The starting design is a 113-residue nanobody that sits against a largely helical surface of its target, a VapC family toxin from an alphaproteobacterial type II toxin-antitoxin system.

Target sequence: MSIAVLDSSAFLALVYGETGGEIVAERCRNGLMSTVNYSEVLTKQVERSQLGGAVTRYAKFLEIAIVDFDRELAEATAQLRRITRDRGLSFGDRACLALAIREKGYVLTADQAWKGLDVGCDIEMIR

Starting design: QVQLVESGGGLVQPGRSLRLSCAASGYPLSNSLTAWYRQAPGKQRELVASILNNIYTKYADSVKGRFTISRDNGKNTVYLQMNSLKPEDTAVYYCNVPPYDYWGQGTQVTVSS

Predicted structure:
Amino acid sequence: MSIAVLDSSAFLALVYGETGGEIVAERCRNGLMSTVNYSEVLTKQVERSQLGGAVTRYAKFLEIAIVDFDRELAEATAQLRRITRDRGLSFGDRACLALAIREKGYVLTADQAWKGLDVGCDIEMIR
Amino acid sequence: QVQLVESGGGLVQPGRSLRLSCAASGYPLSNSLTAWYRQAPGKQRELVASILNNIYTKYADSVKGRFTISRDNGKNTVYLQMNSLKPEDTAVYYCNVPPYDYWGQGTQVTVSS
Repeated sequence: MSIAVLDSSAFLALVYGETGGEIVAERCRNGLMSTVNYSEVLTKQVERSQLGGAVTRYAKFLEIAIVDFDRELAEATAQLRRITRDRGLSFGDRACLALAIREKGYVLTADQAWKGLDVGCDIEMIR
Repeated sequence: QVQLVESGGGLVQPGRSLRLSCAASGYPLSNSLTAWYRQAPGKQRELVASILNNIYTKYADSVKGRFTISRDNGKNTVYLQMNSLKPEDTAVYYCNVPPYDYWGQGTQVTVSS
């Protein structure tokens, strides 16, 4: 069974109850998130002055593994620039994608820029 | 204003049942991770049960098979059905919603002979 890899938009939809969050909840148990995307989600928590650790509690409850962004992923993230440039995928988006490709998983995302992208793994839009 | 109100606590004999309710206003509980915690005198607050999407539930080992967490989205309320109560279940029970760390004021459950 293919492993779900969450970009920041998907995990935020889950944590804050946005449209598509229910799909994330159904798909993401035992899934993965890069430390890059984890930092992006924690940044949103800080911006909302939420000190209760909601991001960590959701990740723990669903047994989502937070995977370090190592040198191999950094190189893969850079290589992905060539085929994602026209869609405007950020550094964090490419880090998520690099992890999904390495782990032979698929990406969960709310970001429409990913729709129809042909990059070496499947992408599921949550809305 | 988000408000969580627990109810349903009381004094009961061992072996009896209680149903706790946590009614939320100002925040939809659908798709939220909602939890019941309890705190016995002289002890740290401990997780009792959690629910996400009416699909995923987790329970403390000490209550598995006796307690059931559920949610009614139409009433924006989470329940804790507590069966086969034991004196060890005596505590103040709180509900919690983590995105904004909302807590209720708690409801006392006392199980004694």

All structures and binding effects here are computed, not measured, and may be mistaken. Residues are numbered sequentially along each chain, without an antibody numbering scheme.

The binder's L33, in CDR1, lies against target R57, Y58 and F61. From CDR2, S50, L52, Y56 and K58 gather around that same F61, and K58 forms a salt bridge with target E63. Framework Y37 and CDR3 N96 hydrogen-bond to target R57, while P98 through D101 of CDR3 reach target Y16, G52, A54 and R57. Each mutant is made from, and compared with, the best design so far, called the parent.

## Mutant 1: position 101

Swapping D to N at position 101 leaves the modelled interaction essentially unchanged. Both side chains rest on target G52, so the negative charge seems to matter little in this pose. The starting design remains the parent.

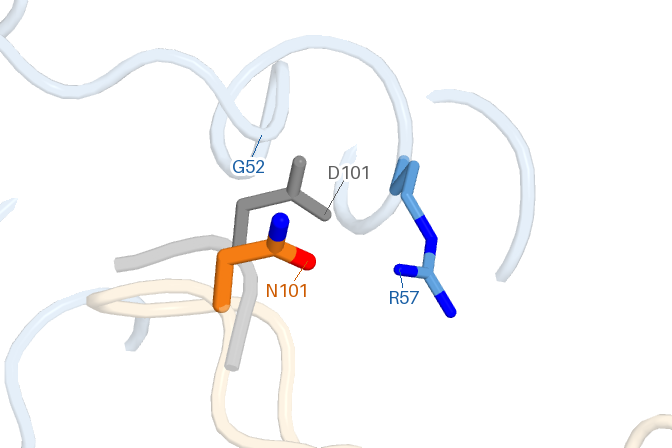
D to N at position 101 beside target G52 and R57, with the old side chain gray, the new one orange and target residues blue. Only one of the repeated predictions is pictured each time, with dashes for its possible hydrogen bonds; some don't hold up in repeat predictions, and the text doesn't count them.

## Mutant 2: position 31

N to S at position 31 has no clear effect on predicted affinity and is not kept. The CDR1 asparagine only grazes target L14, E22 and Y58, and serine makes no lasting contact, so there is apparently little to lose.

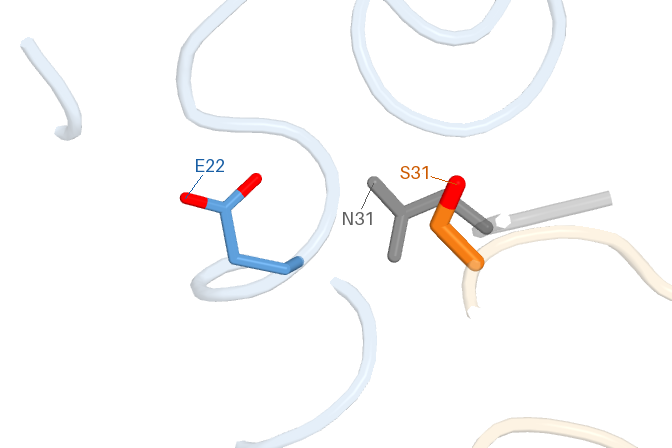
N to S at position 31, shown with target E22.

## Mutant 3: position 33

With L to D at position 33, the modelled interaction gets much weaker. Leucine lies against target R57, Y58 and F61, whereas the mutant cannot be placed reliably on the target. A likely cause is the cost of stripping water from a carboxylate beside aromatic rings. Leucine stays.

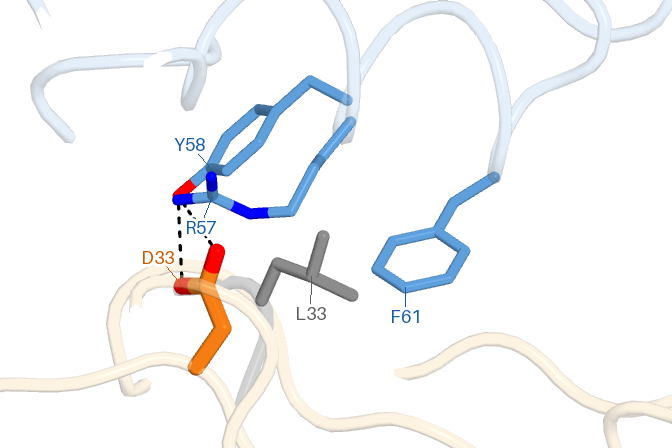
L to D at position 33, with target R57, Y58 and F61.

## Mutant 4: position 53

N to Y at position 53 is expected to enhance affinity. Asparagine hardly reaches target E22 and A25, but tyrosine lies across G21, E22 and A25 and hydrogen-bonds to the E22 backbone. Binder I55 also gains contact with target E26. The small glycine and alanine plausibly leave room for a broad ring against this helix. This mutant becomes the parent.

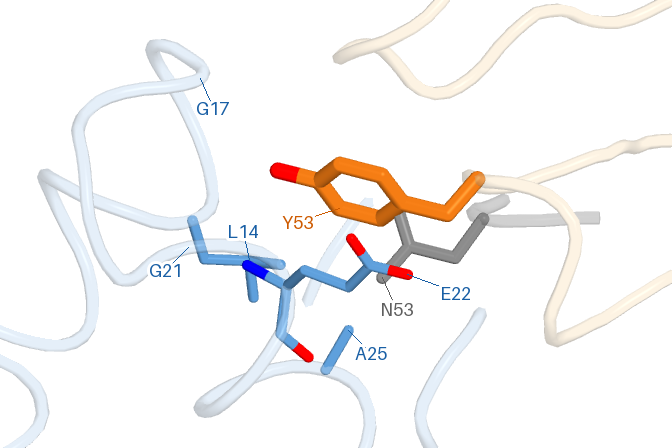
N to Y at position 53, with target residues including G21, E22 and A25.

## Mutant 5: positions 52 and 101

Combining L to Y at position 52 with D to Y at position 101 makes the modelled interaction far weaker. Y52 keeps leucine's contacts with target Y58, F61 and L62 and adds packing and a backbone hydrogen bond at target L14. Binder N31 gains a bond to the target G17 backbone. However, D101 forms a salt bridge with target R57 in this parent, and Y101 finds no stable partner. Either that loss or the bulk at 52 could be responsible, and neither swap is kept.

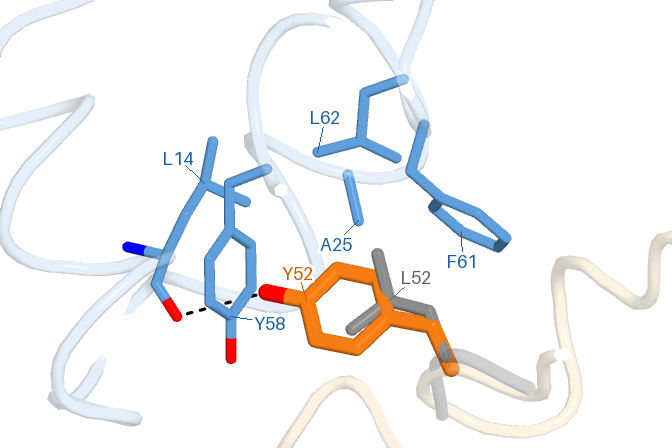
L to Y at position 52, among target L14, A25, Y58, F61 and L62.

## Mutant 6: positions 33 and 56

L to S at position 33, together with Y to N at position 56, is expected to reduce affinity sharply. In the parent both residues touch target F61, and Y56 also meets target A25, R29 and L62. The mutant has no dependable bound arrangement. Small polar groups probably leave too much nonpolar surface uncovered, though the two effects cannot be separated. The parent stands.

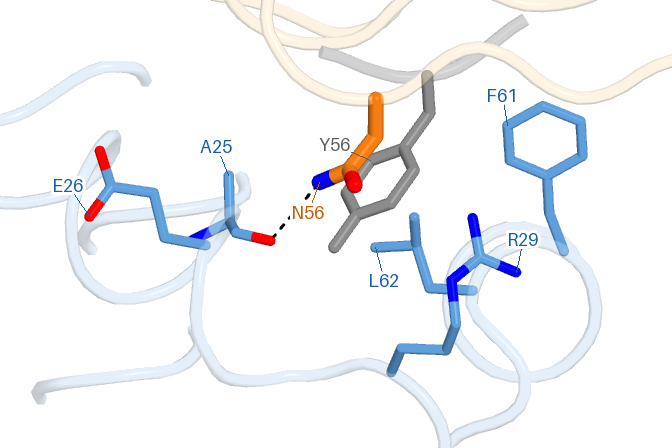
Y to N at position 56, with target A25, E26, R29, F61 and L62.

## Mutant 7: positions 56 and 98

After Y to H at position 56 and P to V at position 98, the modelled interaction gets stronger. Histidine preserves tyrosine's hydrogen bond to the target A25 backbone and its packing against A25, R29, F61 and L62. Valine retains proline's contacts with target A54 and R57 and also reaches Y58. That added nonpolar contact may help, but neither swap is tested alone. Both pass into the new parent.

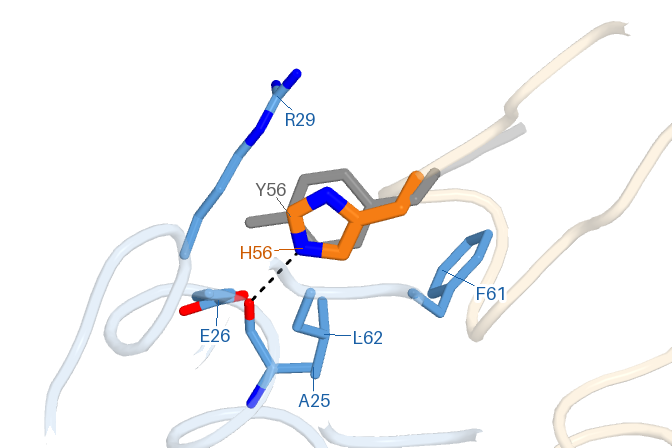
Y to H at position 56, with target A25, E26, R29, F61 and L62.

## Mutant 8: positions 52 and 101

Pairing L to N at position 52 with D to I at position 101 greatly reduces predicted affinity, and no reliable pose emerges. The swaps put a polar amide where leucine meets target Y58, F61 and L62, and remove the charge that pairs with target R57. Either could contribute, and both are dropped.

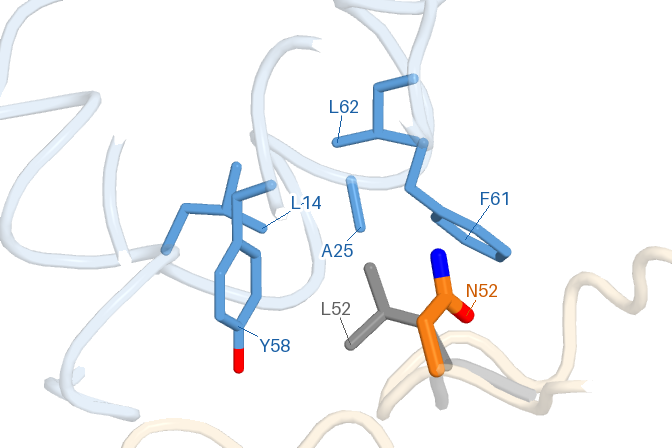
L to N at position 52, with the mutant overlaid on the parent's pose near target Y58, F61 and L62.

## Mutant 9: position 52

On its own, L to Y at position 52 weakens the modelled interaction. Tyrosine still touches target Y58, F61 and L62, adds L14 and A25, and hydrogen-bonds to the L14 backbone. These contacts do not explain the decline, though the rigid ring may fit less comfortably than leucine. A longer list of neighbours need not mean a better fit, and L52 is retained.

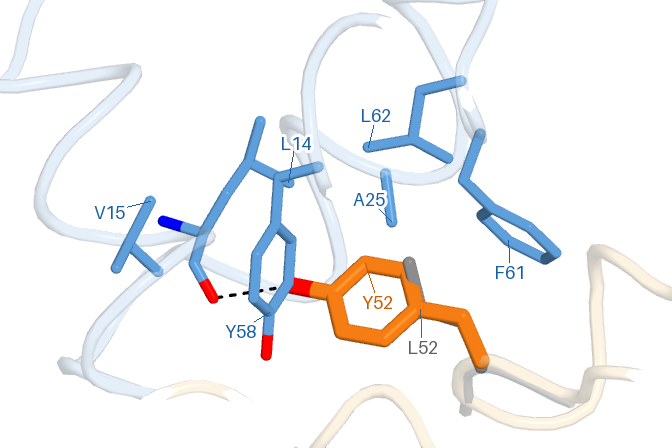
L to Y at position 52, with target residues including L14, Y58, F61 and L62.

## Mutant 10: positions 53 and 100

Y to R at position 53 plus Y to F at position 100 is expected to reduce affinity. Arginine keeps target E22 but gives up G21 and A25, with no salt bridge in return. Residue 100 shifts from target Y16 and Q50 to Q50 and L51. Binder K58 gains a bond to the target K60 backbone, while binder N31 loses the contact it now makes with target G17. Poorer coverage of the helix is one possible cause. The parent is unchanged.

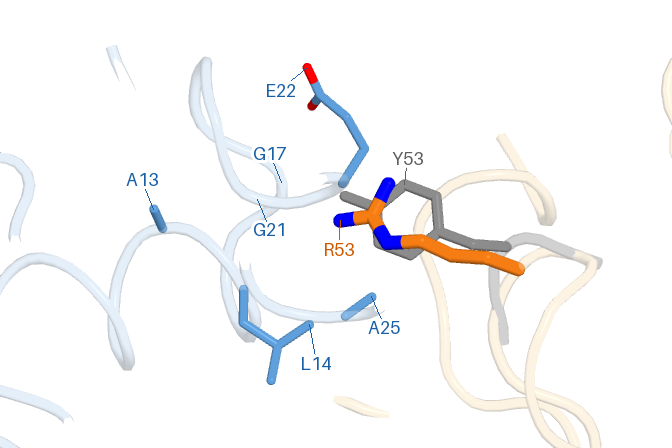
Y to R at position 53, with target residues including G21, E22 and A25.

## Mutant 11: position 33

The swap of L to Y at position 33 leaves the modelled interaction much weaker and is set aside. Tyrosine keeps the backbone hydrogen bond to target Y58 and the packing on Y58 and F61, and adds R57. Elsewhere, binder Y53 gains a bond to the target L14 backbone, but binder N31 and I55 lose target G17 and E26, respectively. In this parent, the larger ring may displace the neighbouring loops.

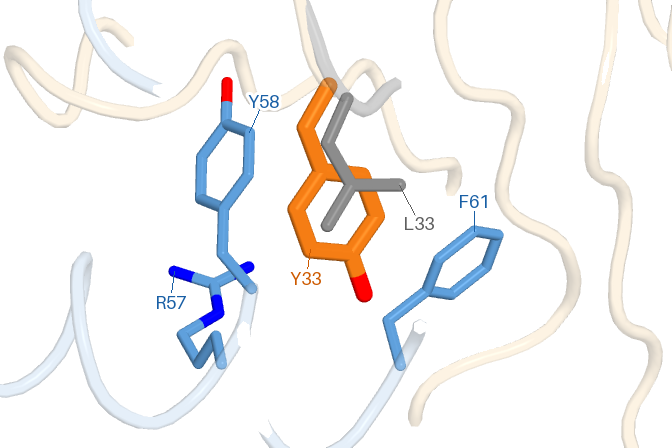
L to Y at position 33, beside target R57, Y58 and F61.

## Mutant 12: position 96

N to A at position 96 lowers predicted affinity. Asparagine hydrogen-bonds to target R57, whereas alanine has no polar side chain and makes no persistent contact. This single swap suggests that the bond is useful, and N96 stays.

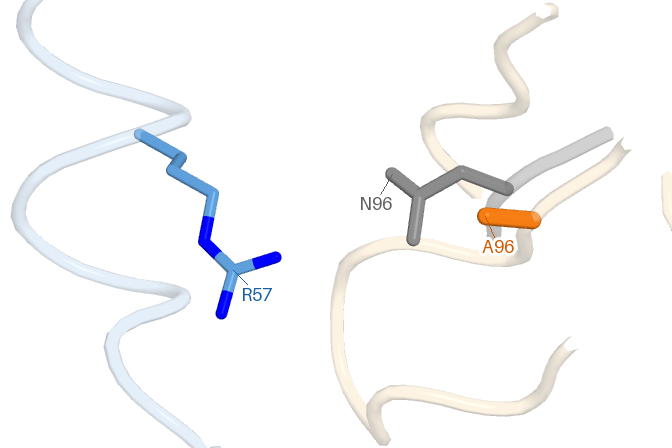
N to A at position 96, shown with target R57.

## Mutant 13: position 98

With V to D at position 98, the modelled interaction holds about level. Aspartate forms a salt bridge with target R57 and keeps Y58, but loses A54. Meanwhile binder N96 loses its bond to that arginine, and binder N31 leaves target G17. The new charge pair seems to replace existing interactions instead of adding to them, so the parent keeps valine.

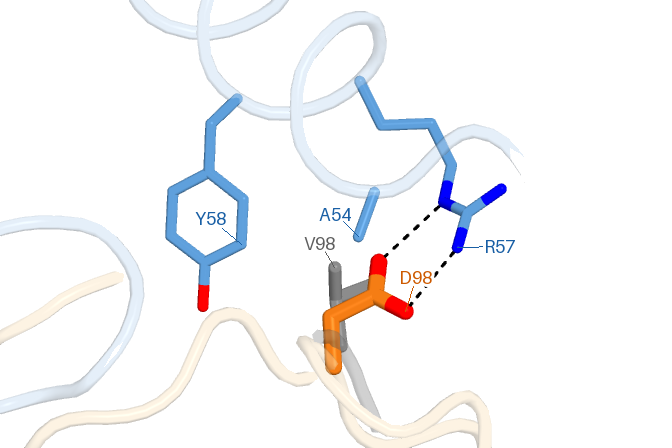
V to D at position 98, with target A54, R57 and Y58.

## Mutant 14: position 99

Changing P to L at position 99 is expected to enhance affinity. Proline only brushes target V15, A54 and Y58, while leucine settles against V15 and Y16. Binder K58 also gains packing against target E63. The longer nonpolar side chain probably reaches a hydrophobic patch that proline covers poorly. This mutant is the new parent.

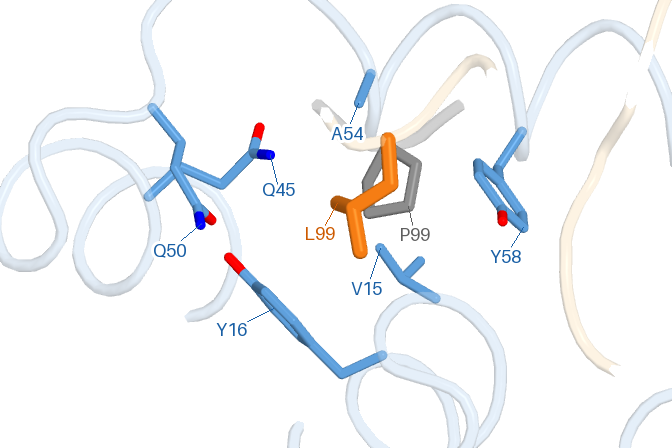
P to L at position 99, with target residues including V15, Y16, A54 and Y58.

## Mutant 15: position 31

N to R at position 31 makes little difference to predicted affinity and is not carried forward. Both residues touch target G17 and hydrogen-bond to its backbone, a role that apparently needs no positive charge. Binder K58 loses its packing against target E63 without evident cost.

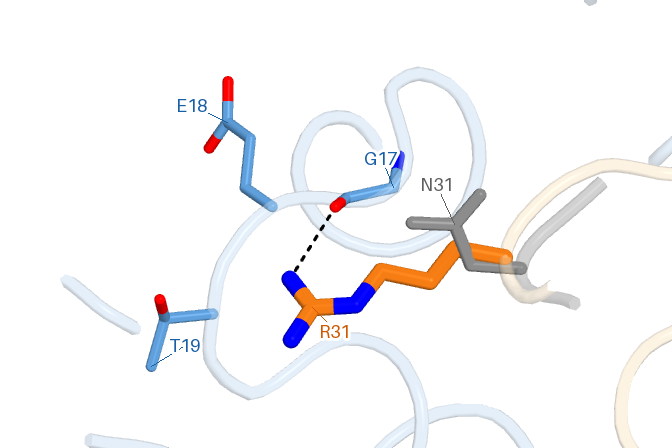
N to R at position 31, beside target G17, E18 and T19.

## Mutant 16: position 51

After I to V at position 51, the modelled interaction is about as strong as before. Either side chain only skims target F61, so trimming one carbon changes little at the interface. The parent retains isoleucine.

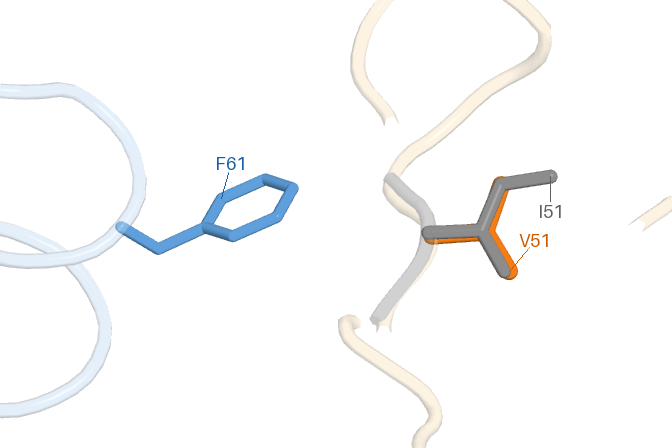
I to V at position 51, shown with target F61.

## Mutant 17: positions 31 and 56

Together, N to R at position 31 and H to L at position 56 leave expected affinity roughly where it is. Arginine again preserves the contacts with target G17. Leucine touches target A25 and F61 but lacks histidine's bond to the A25 backbone, and both it and binder L52 lose target L62. That bond therefore appears dispensable here. Neither swap is adopted.

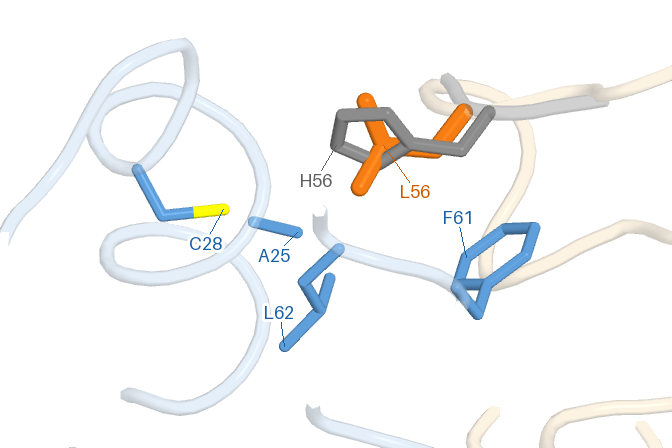
H to L at position 56, with target A25, C28, F61 and L62.

## Mutant 18: position 33

L to I at position 33 is expected to reduce affinity greatly. Isoleucine keeps leucine's contacts with target Y58 and F61 and adds L62. However, binder Y37 loses its hydrogen bond to target R57, and binder L52 loses target Y58 and F61. Branching closer to the backbone may disturb these neighbours, even with the same size and similar hydrophobicity. Leucine remains.

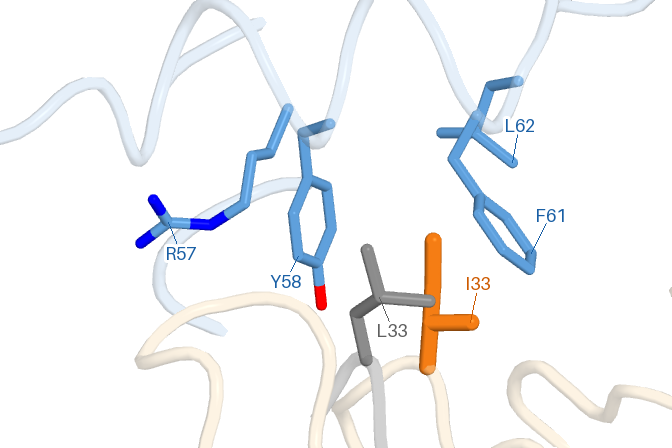
L to I at position 33, with target R57, Y58, F61 and L62.

## Mutant 19: position 33

Repeated in the parent carrying L99, L to Y at position 33 leaves the modelled interaction about the same and is not kept. Tyrosine adds target R57 but loses the backbone bond to Y58. Binder Y53 gains packing and a backbone bond at target L14, while binder N31 loses target G17 and binder H56 stops packing against target A25. The contrast with mutant 11 suggests that context matters, although the contacts do not show why.

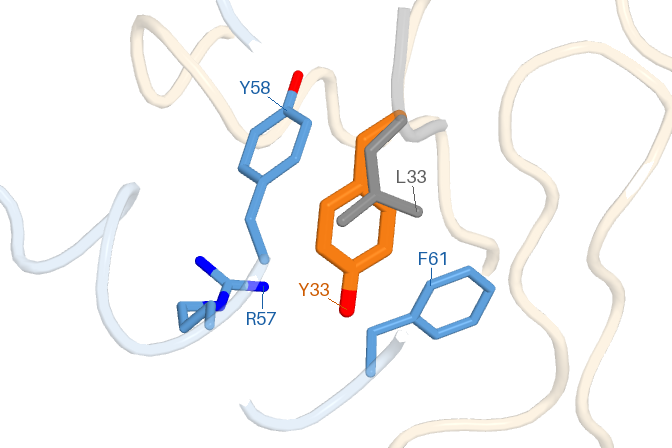
L to Y at position 33, shown against target R57, Y58 and F61.

## The resulting design

The best design overall is mutant 14.

Its sequence: QVQLVESGGGLVQPGRSLRLSCAASGYPLSNSLTAWYRQAPGKQRELVASILYNIHTKYADSVKGRFTISRDNGKNTVYLQMNSLKPEDTAVYYCNVVLYDYWGQGTQVTVSS

It carries N to Y at position 53, Y to H at 56, P to V at 98 and P to L at 99. Its modelled interaction is far stronger than that of the starting design, and its interface is predicted with moderate confidence.

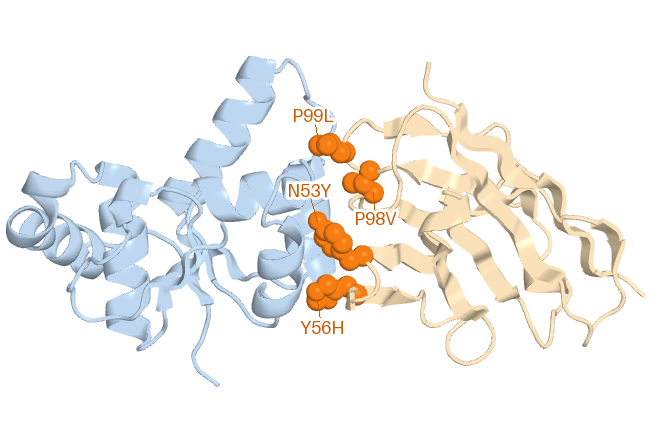
The final complex, with the target pale blue, the binder pale orange and side chains that differ from the start as orange spheres.

The predictions favor a closely fitted nonpolar core over target Y58, F61 and L62, with leucine at binder positions 33 and 52. Around it, they favor tyrosine at 53 across target G21, E22 and A25, and leucine at 99 against target V15 and Y16. Histidine at 56 and valine at 98 are favored as a pair, though each position tolerates an alternative. Polar partners complete the modelled interface: binder Y37, N96 and D101 engage target R57, with the most direct support for N96, and binder K58 pairs with target E63. Binder positions 31 and 51 accept the swaps tried.

The predictions argue against aspartate or isoleucine at 33, tyrosine at 52 and alanine at 96. Small polar residues in the core also fare badly in combined swaps, and tyrosine at 33 is at best neutral. The clearest predicted gains from single swaps come from extending side chains that scarcely reach the target, while leaving the core leucines in place.